# Side-chain replacements in a minibinder for an alpha-L-rhamnosidase C-terminal domain-containing protein

The target is the alpha-L-rhamnosidase C-terminal domain-containing protein of *Echinimonas agarilytica*.

Target sequence: MNSLNHYAYGTVSRYFYEGILGIKPKSAGFKEITVSPKFGSQLTEVKGGYRTPHGEIVVSWQRNQQLVKLEVVVPKNTTVEIQLPQLSNKSLTLNGNVVTAASELKQLEAGTYQIEGVLHAAFD

Starting binder sequence: SDDELFELAKKGPAPEPKENSVLVRYVEVPFKKGNILKIYEYRDEDTGEYYISVEYYSADDDDN

The predicted pose of the binder on its target:
């Protein structure tokens, strides 16, 4: 029997947390975290959180057609790299400011970050 | 596929949290016309083991 429930739900959990929300630790203790959400599924909205020793990281996103809105809340003593390969860099904003280089998203400290962008046609 | 993973998650265990458990992470996934899947992951602080609890809410819950 290949349907061991605990293995299946481990896979489901990894899919939603690490895939769809894209929350992964970069270092032990969750001091450095990567957020790399996937937007191209049939899902148009997801919200989740992950409790760390430094506080809770919260990630939520919603998509209306090709427009994506992403919010990341980063706890104290934590840095986050946000990776958005599915979004065009032509209209990407962070807290209302145009993002011109990926390096602007590589070392985000504690705070709330609101990102808007448009899906690449190649990822649609 | 997303549909297959969603249907598998719907059938997941739904234990009430044990007394000495902490919520480690959660995800809430709206899916098709008002259906909502909520997956909670807890750590039992007495044993150190992780377990999940799945709540599923259906807009089309029709007992008739």
């Amino acid at each position: 029997m290949n349907s061991l429930n605990h293995y299946a739900y481990g896979t489901v959990s990894r899919y939603f947390y690490e895939g769809i929300l894209g929350i992964k630790p970069k270092s032990a203790g969750f001091k450095e975290i990567t957020v790399s959400p996937k937007f191209g599924s049939q899902l148009t909205e997801v919200k989740g959180g992950y409790r760390t020793p430094h506080g809770e990281i919260v990630v939520s996103w919603q998509r209306n057609q090709q427009l994506v809105k992403l919010e990341v809340v980063v706890p104290k003593n934590t840095t986050v790299e946000i990776q958005l390969p599915q979004l065009s860099n032509k209209s990407l904003t962070l807290n209302g400011n145009v993002v011109t280089a990926a390096s602007e998203l590589k070392q985000l400290e504690a705070g709330t970050y609101q990102i808007e962008g448009v899906l690449h046609a190649a990822f649609d | 596929s997303d549909d297959e993973l969603f249907e598998l998650a719907k059938k997941g265990p739904a234990p009430e949290p044990k007394e000495n458990s902490v919520l480690v992470r959660y995800v809430e996934v709206p899916f098709k016309k008002g259906n909502i899947l909520k997956i909670y992951e807890y750590r039992d602080e007495d044993t150190g083991e992780y377990y999940i609890s799945v709540e599923y809410y259906s807009a089309d819950d029709d007992d008739n």

All structures and binding effects here are computed predictions, not measurements.

## Y26F

Y26F, in the binder's first strand, leaves predicted binding about the same as the starting design's. Both rings lie over target G48 and G49 and keep a backbone hydrogen bond with G49; phenylalanine also reaches target K47. The hydroxyl appears dispensable. The starting design remains the parent, the best design so far, on which each new one is built.

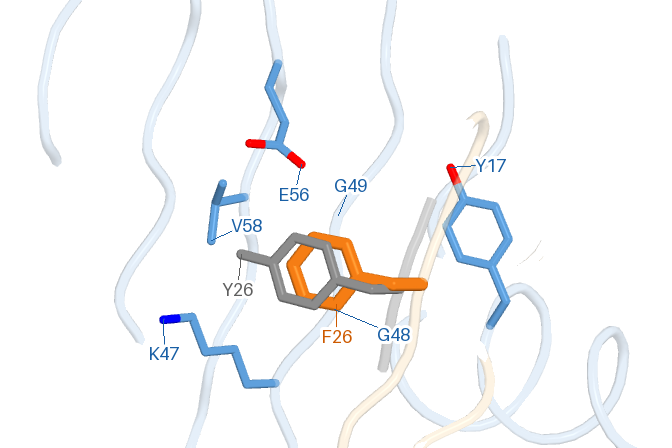
Binder Y26F, with the old side chain gray and the new one orange, beside target K47, G48 and G49 in blue. These views use one predicted model apiece and draw its polar contacts as dashes; the text goes by what most predictions agree on, which may be fewer bonds.

## L5V/R25E/E28D

This design is a far poorer predicted binder and is dropped. In the parent, helix residue L5 touches target Y15, while in the first strand R25 lies against target Y17 and Y50 and E28 pairs with the backbone of target K47. The variant cannot be placed reliably. Reversing the charge at 25 may be costly, but the replacements cannot be separated.

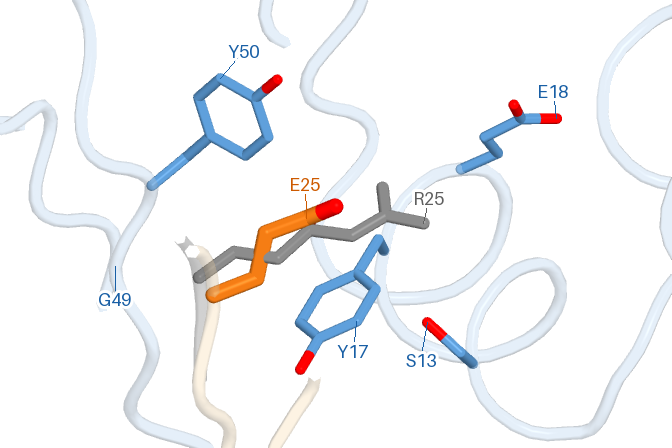
Binder R25E with target Y17, E18 and Y50.

## E41F

E41F, in the binder's second strand, is predicted to weaken binding and is not kept. The glutamate only grazes target S13 and Y17, yet with phenylalanine the binding mode becomes uncertain. Such light contacts do not explain the result, though a bulky ring may lack room here.

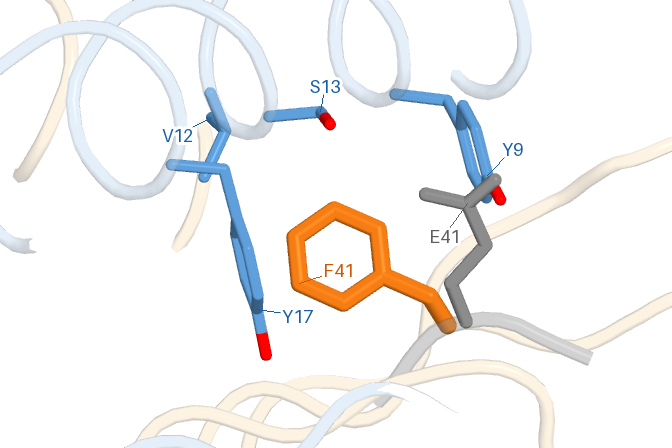
Binder E41F with target Y9, S13 and Y17.

## R25I/V29L

R25I/V29L brings a large predicted loss, so the parent stays. Isoleucine removes the long side chain that spans target Y17 and Y50, and leucine enlarges the binder residue next to target F16 and L43. No dependable complex emerges. Both designs that replace R25 fare badly, which suggests it matters, although neither changes it alone.

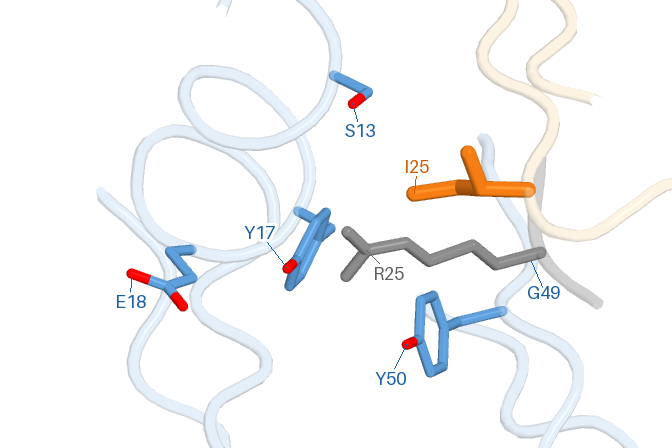
Binder R25I with target Y17, E18 and Y50.

## L8M

With L8M, in the binder's helix, predicted binding is essentially unchanged, and leucine is retained. Leucine touches target Y9 and V12, and its backbone hydrogen-bonds to Y9. Methionine gives up Y9 but meets target A8 and V12, so another nonpolar side chain seems to serve equally well.

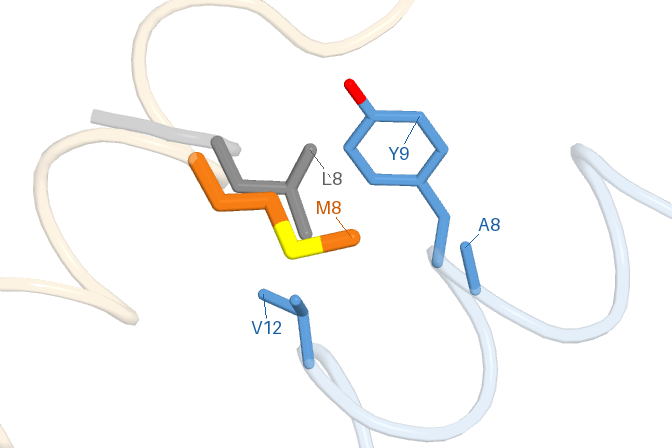
Binder L8M with target A8, Y9 and V12.

## V27W

V27W is expected to be a much weaker binder and is discarded. From the binder's first strand, valine nestles among target F16, Y17 and L21. Tryptophan leaves the binder without a trustworthy position. It is also hydrophobic, so size is the likely problem: its indole may hold the strand away from the target.

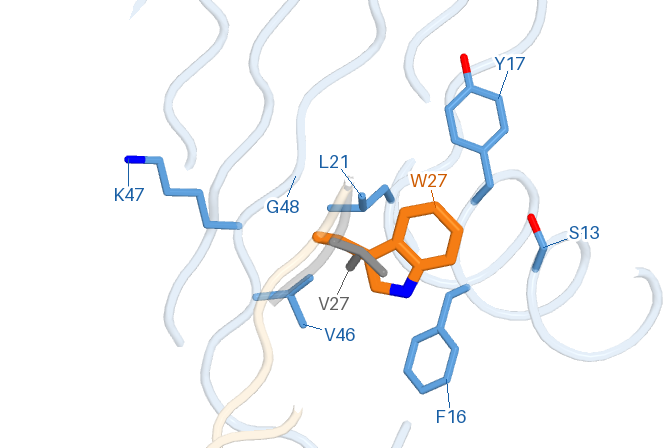
Binder V27W with target F16, Y17 and L21.

## Y26M/E28V

Predicted binding is far weaker with Y26M/E28V, and the parent is unchanged. The original residues pair with the backbone of target G49 and K47, but the variant's placement is unresolved. Both new residues could still form those bonds, so the side chains are suspect. Glycines leave a flat surface that may suit a ring better than methionine, though E28V could also be responsible.

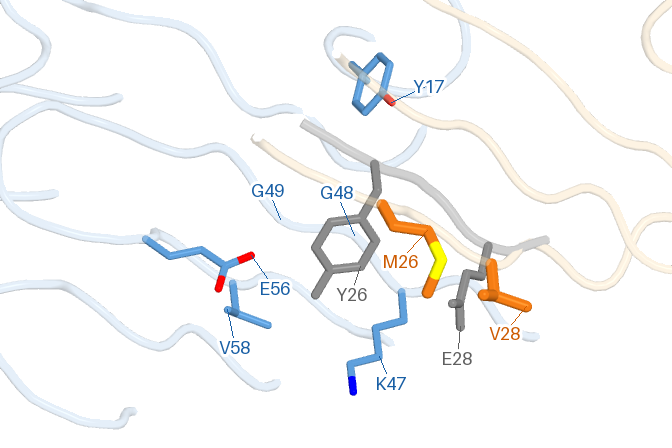
Binder Y26M/E28V, laid onto the parent's pose, with target K47, G48 and G49.

## Y26L/P30Y/F31I

These first-strand replacements are predicted to weaken binding greatly, and none is kept. In the parent, Y26 covers target G48 and G49, P30 meets target E45, and F31 meets target L43. The variant has no well-defined complex. Losing the rings at 26 and 31 is a plausible cause, but no replacement is isolated.

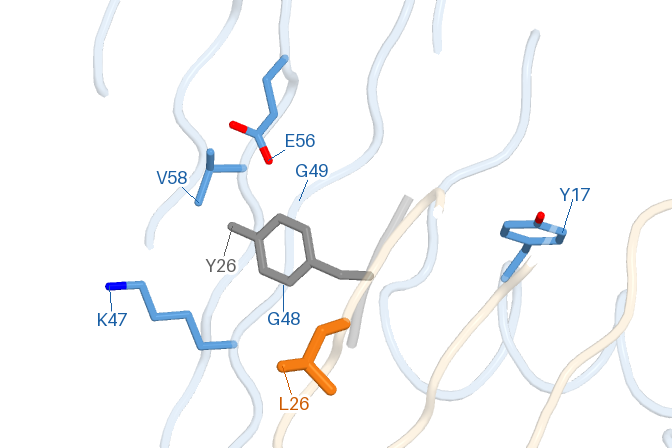
Binder Y26L with target K47, G48 and G49.

## G12E/V27D

G12E/V27D is a poorer predicted binder and is set aside. The binder adopts a different pose, in which loop residue 12 trades a backbone hydrogen bond to target Y9 for a hydrogen bond to target T11. D27 makes no lasting contact. Burying a carboxylate among target F16, Y17 and L21 would be costly, which may explain the move.

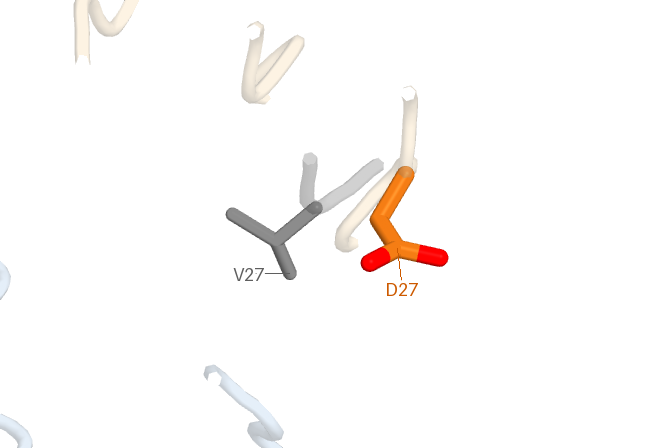
Binder V27D, with the old binder laid onto the new pose and no target residue near enough to draw.

## P30L

P30L gives a large predicted gain and becomes the parent. Leucine keeps proline's contact with target E45 and adds backbone hydrogen bonds with target T44 and E45. Nearby, binder K32 pairs with the backbone of target Q42, V29 reaches target V46, and F31 reaches target F16, while binder L8 loses its packing against target Y9.

Proline has no backbone NH to donate, so removing it probably lets the strand pairing extend. Tyrosine also supplies an NH, but in the earlier design its bulk or the accompanying replacements may have outweighed that benefit.

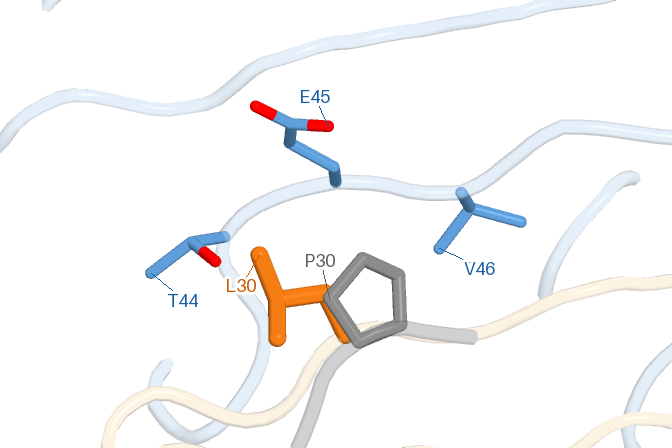
Binder P30L with target T44, E45 and V46.

## V29A/I39L

V29A/I39L makes no clear difference to predicted binding and is not carried forward. Alanine loses target F16 and only brushes target L43, E45 and V46. In the second strand, residue 39 keeps target S13 and F16 and exchanges target V12 for Y17, to which its backbone also hydrogen-bonds. Together with new contacts from binder D3 and F6 to target Q42, this may offset the smaller side chain.

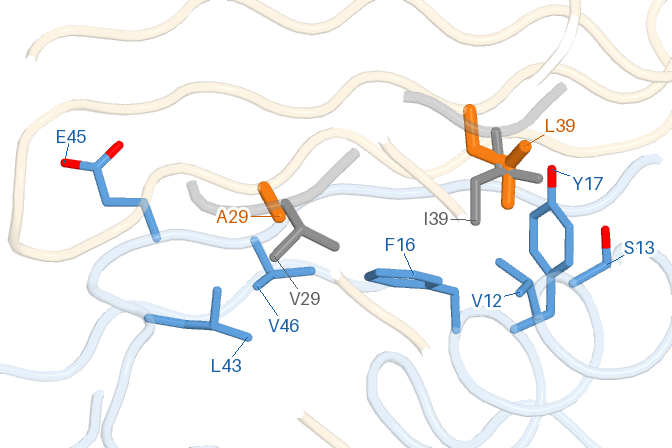
Binder V29A/I39L with target F16, Y17, L43 and V46.

## L5M/I52L

L5M/I52L is predicted to strengthen binding, and both replacements enter the parent. Helix residue 5 keeps target V12 and Y15 but shifts from target T11 to F16. Third-strand residue 52 keeps target Y9 and adds S13, and binder D2 gains backbone hydrogen bonds to target Y15 and Q42. Flexible methionine may fit the aromatic patch better, but the credit belongs to the pair.

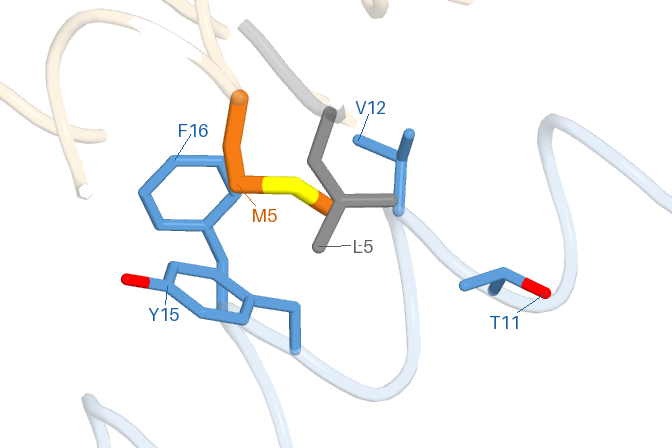
Binder L5M with target T11, V12, Y15 and F16.

## S1D

Predicted binding holds level with S1D, so serine stays. At the binder's N-terminus, serine skims target Y15 and Q42, whereas aspartate rests against Q42, as binder D2 now does too. Extra contact at a probably mobile chain end seems worth little.

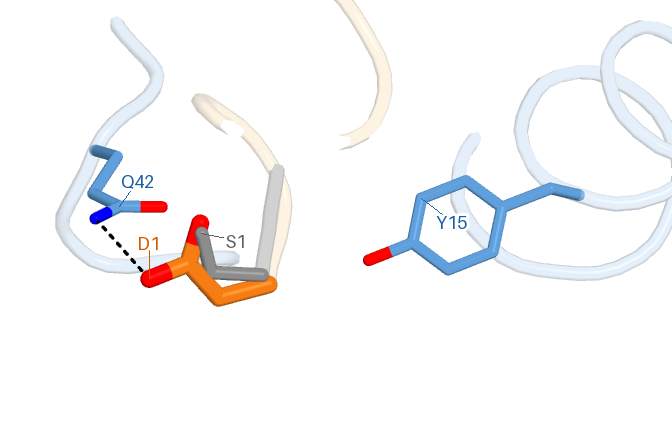
Binder S1D with target Y15 and Q42.

## L8K

L8K is expected to be a weaker binder and is not adopted. Leucine touches target V12 and makes a backbone hydrogen bond to target Y9; lysine holds no consistent contact. Binder D2 also loses its hold on target Y15. Since methionine was tolerated, the likely difficulty is a charge on a nonpolar surface, which may unsettle the helix's placement.

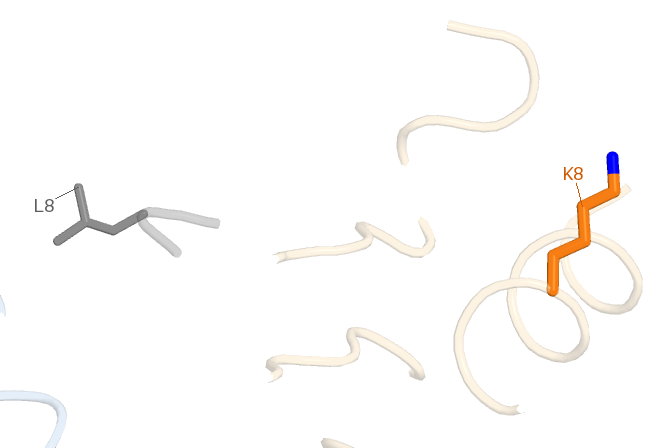
Binder L8K, with the old binder laid onto the new pose and no target residue near enough to draw.

## D3L/G12L/K18R

Predicted binding is stronger with D3L/G12L/K18R, which becomes the parent. In the loop, L12 gives up glycine's backbone hydrogen bond to target Y9 but covers target A8, Y9 and V12. Binder K11 and P13 also lose contacts with Y9. Helix residue 3 stays against target Q42 without its side-chain hydrogen bond, and loop residue 18 has no persistent contact before or after. Nonpolar burial by L12 is the most plausible source of the gain, though it is not tested alone.

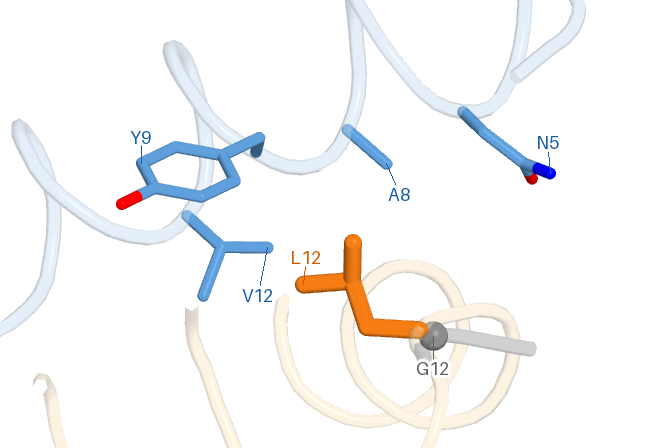
Binder G12L with target A8, Y9 and V12.

## L3G/V24E

L3G/V24E yields neither a predicted gain nor a loss, and the parent stands. Glycine keeps the backbone hydrogen bond to target Q42 but loses leucine's packing. First-strand E24 keeps its backbone pairing with target R51 and adds a salt bridge to it. The effects may cancel or both be small, since exposed salt bridges compete with water.

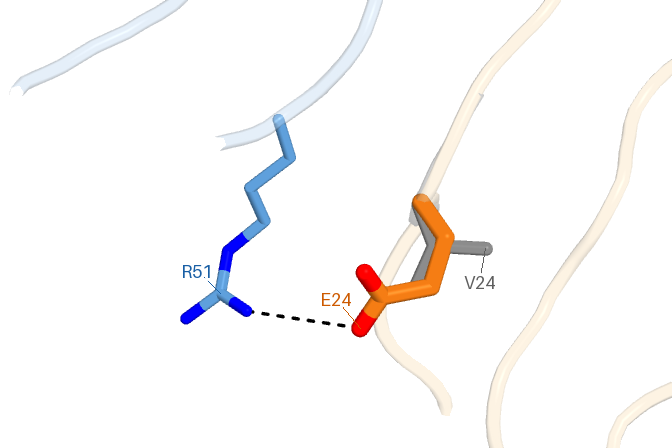
Binder V24E with target R51.

## D2V/Y26L/F31Y

This design is a much poorer predicted binder and is dropped. In the parent, D2 hydrogen-bonds to target Y15 and Q42, Y26 covers target G48 and G49, and F31 touches target L43. The variant has no credible docked position. Valine cannot make aspartate's side-chain bonds, leucine removes a flat ring, and tyrosine brings a hydroxyl to a nonpolar contact; any of these could contribute.

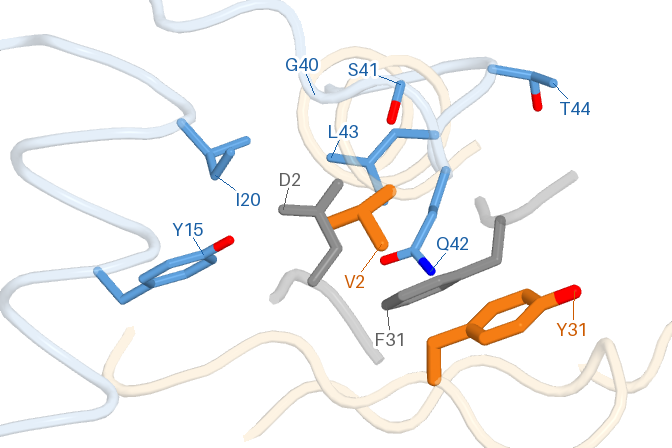
Binder D2V/F31Y, laid onto the parent's pose, with target Y15, Q42 and L43.

## V29H/L30N/L52Y

V29H/L30N/L52Y is expected to bind about as well as the parent, which is retained. Binder H29 still meets target F16, L43 and V46, and Y52 still meets target Y9. N30 preserves the backbone bonds with target T44 and E45 and adds a side-chain hydrogen bond to E45. This supports the inference that position 30 contributes mainly through its backbone.

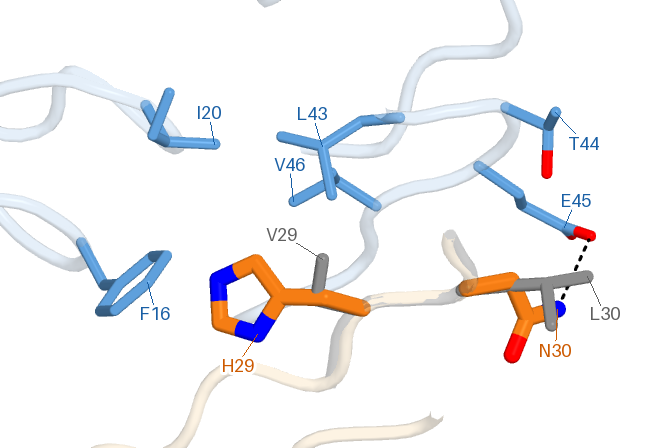
Binder V29H/L30N with target F16, L43, T44, E45 and V46.

## M5Y

M5Y has no appreciable effect on predicted binding, and methionine stays. Both side chains touch target T11, Y15 and F16, although with tyrosine binder D2 loses a hydrogen bond to the backbone of target Q42. The site seems to accept a ring without rewarding it.

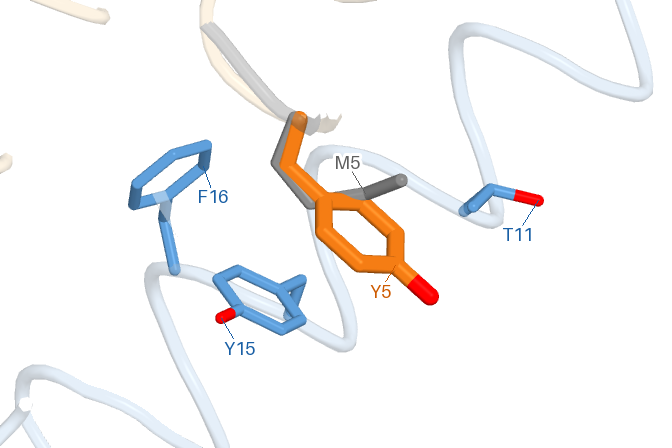
Binder M5Y with target T11, Y15 and F16.

## The resulting design

The best design carries D3L/L5M/G12L/K18R/P30L/I52L. Its predicted binding is far stronger than the starting design's, and its interface is modelled with confidence.

Final sequence: SDLEMFELAKKLPAPEPRENSVLVRYVEVLFKKGNILKIYEYRDEDTGEYYLSVEYYSADDDDN

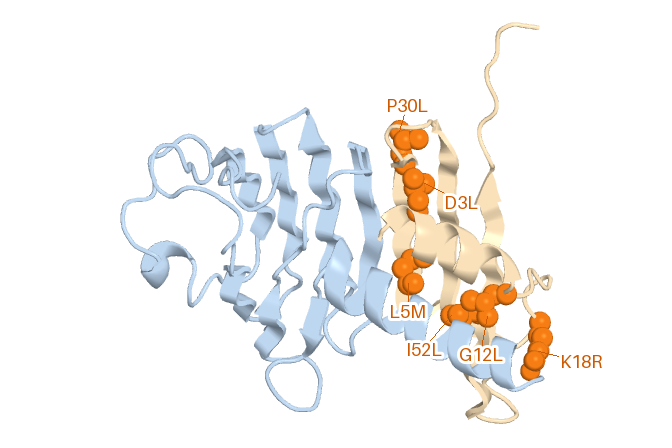
The final complex, with the target pale blue, the binder pale orange and the side chains that differ from the start as orange spheres.

## What the predictions favor

The predictions favor a binder strand that pairs with the target's backbone, with binder 24, 26, 28, 30 and 32 meeting target R51, G49, K47, T44/E45 and Q42. Position 30 should offer a backbone NH, as leucine and asparagine do, so proline is best avoided.

Along that strand, position 27 suits a compact nonpolar residue near target Y17 and L21, rather than tryptophan or, probably, aspartate. Position 26 accepts tyrosine or phenylalanine over the target's glycines. Every design that loses this ring, R25 or F31 has much weaker predicted binding, though always with other replacements present. Position 29 tolerates alanine and histidine in the combinations tried.

Against the target's helical surface, from A8 to Y17, the predictions favor largely nonpolar side chains at binder 5, 8, 12, 39 and 52. Binder D2, hydrogen-bonded to target Y15 and Q42, is prudent to keep. Avoid lysine at 8 and phenylalanine at 41, and expect little predicted gain from extra charges at peripheral positions such as 1 and 24.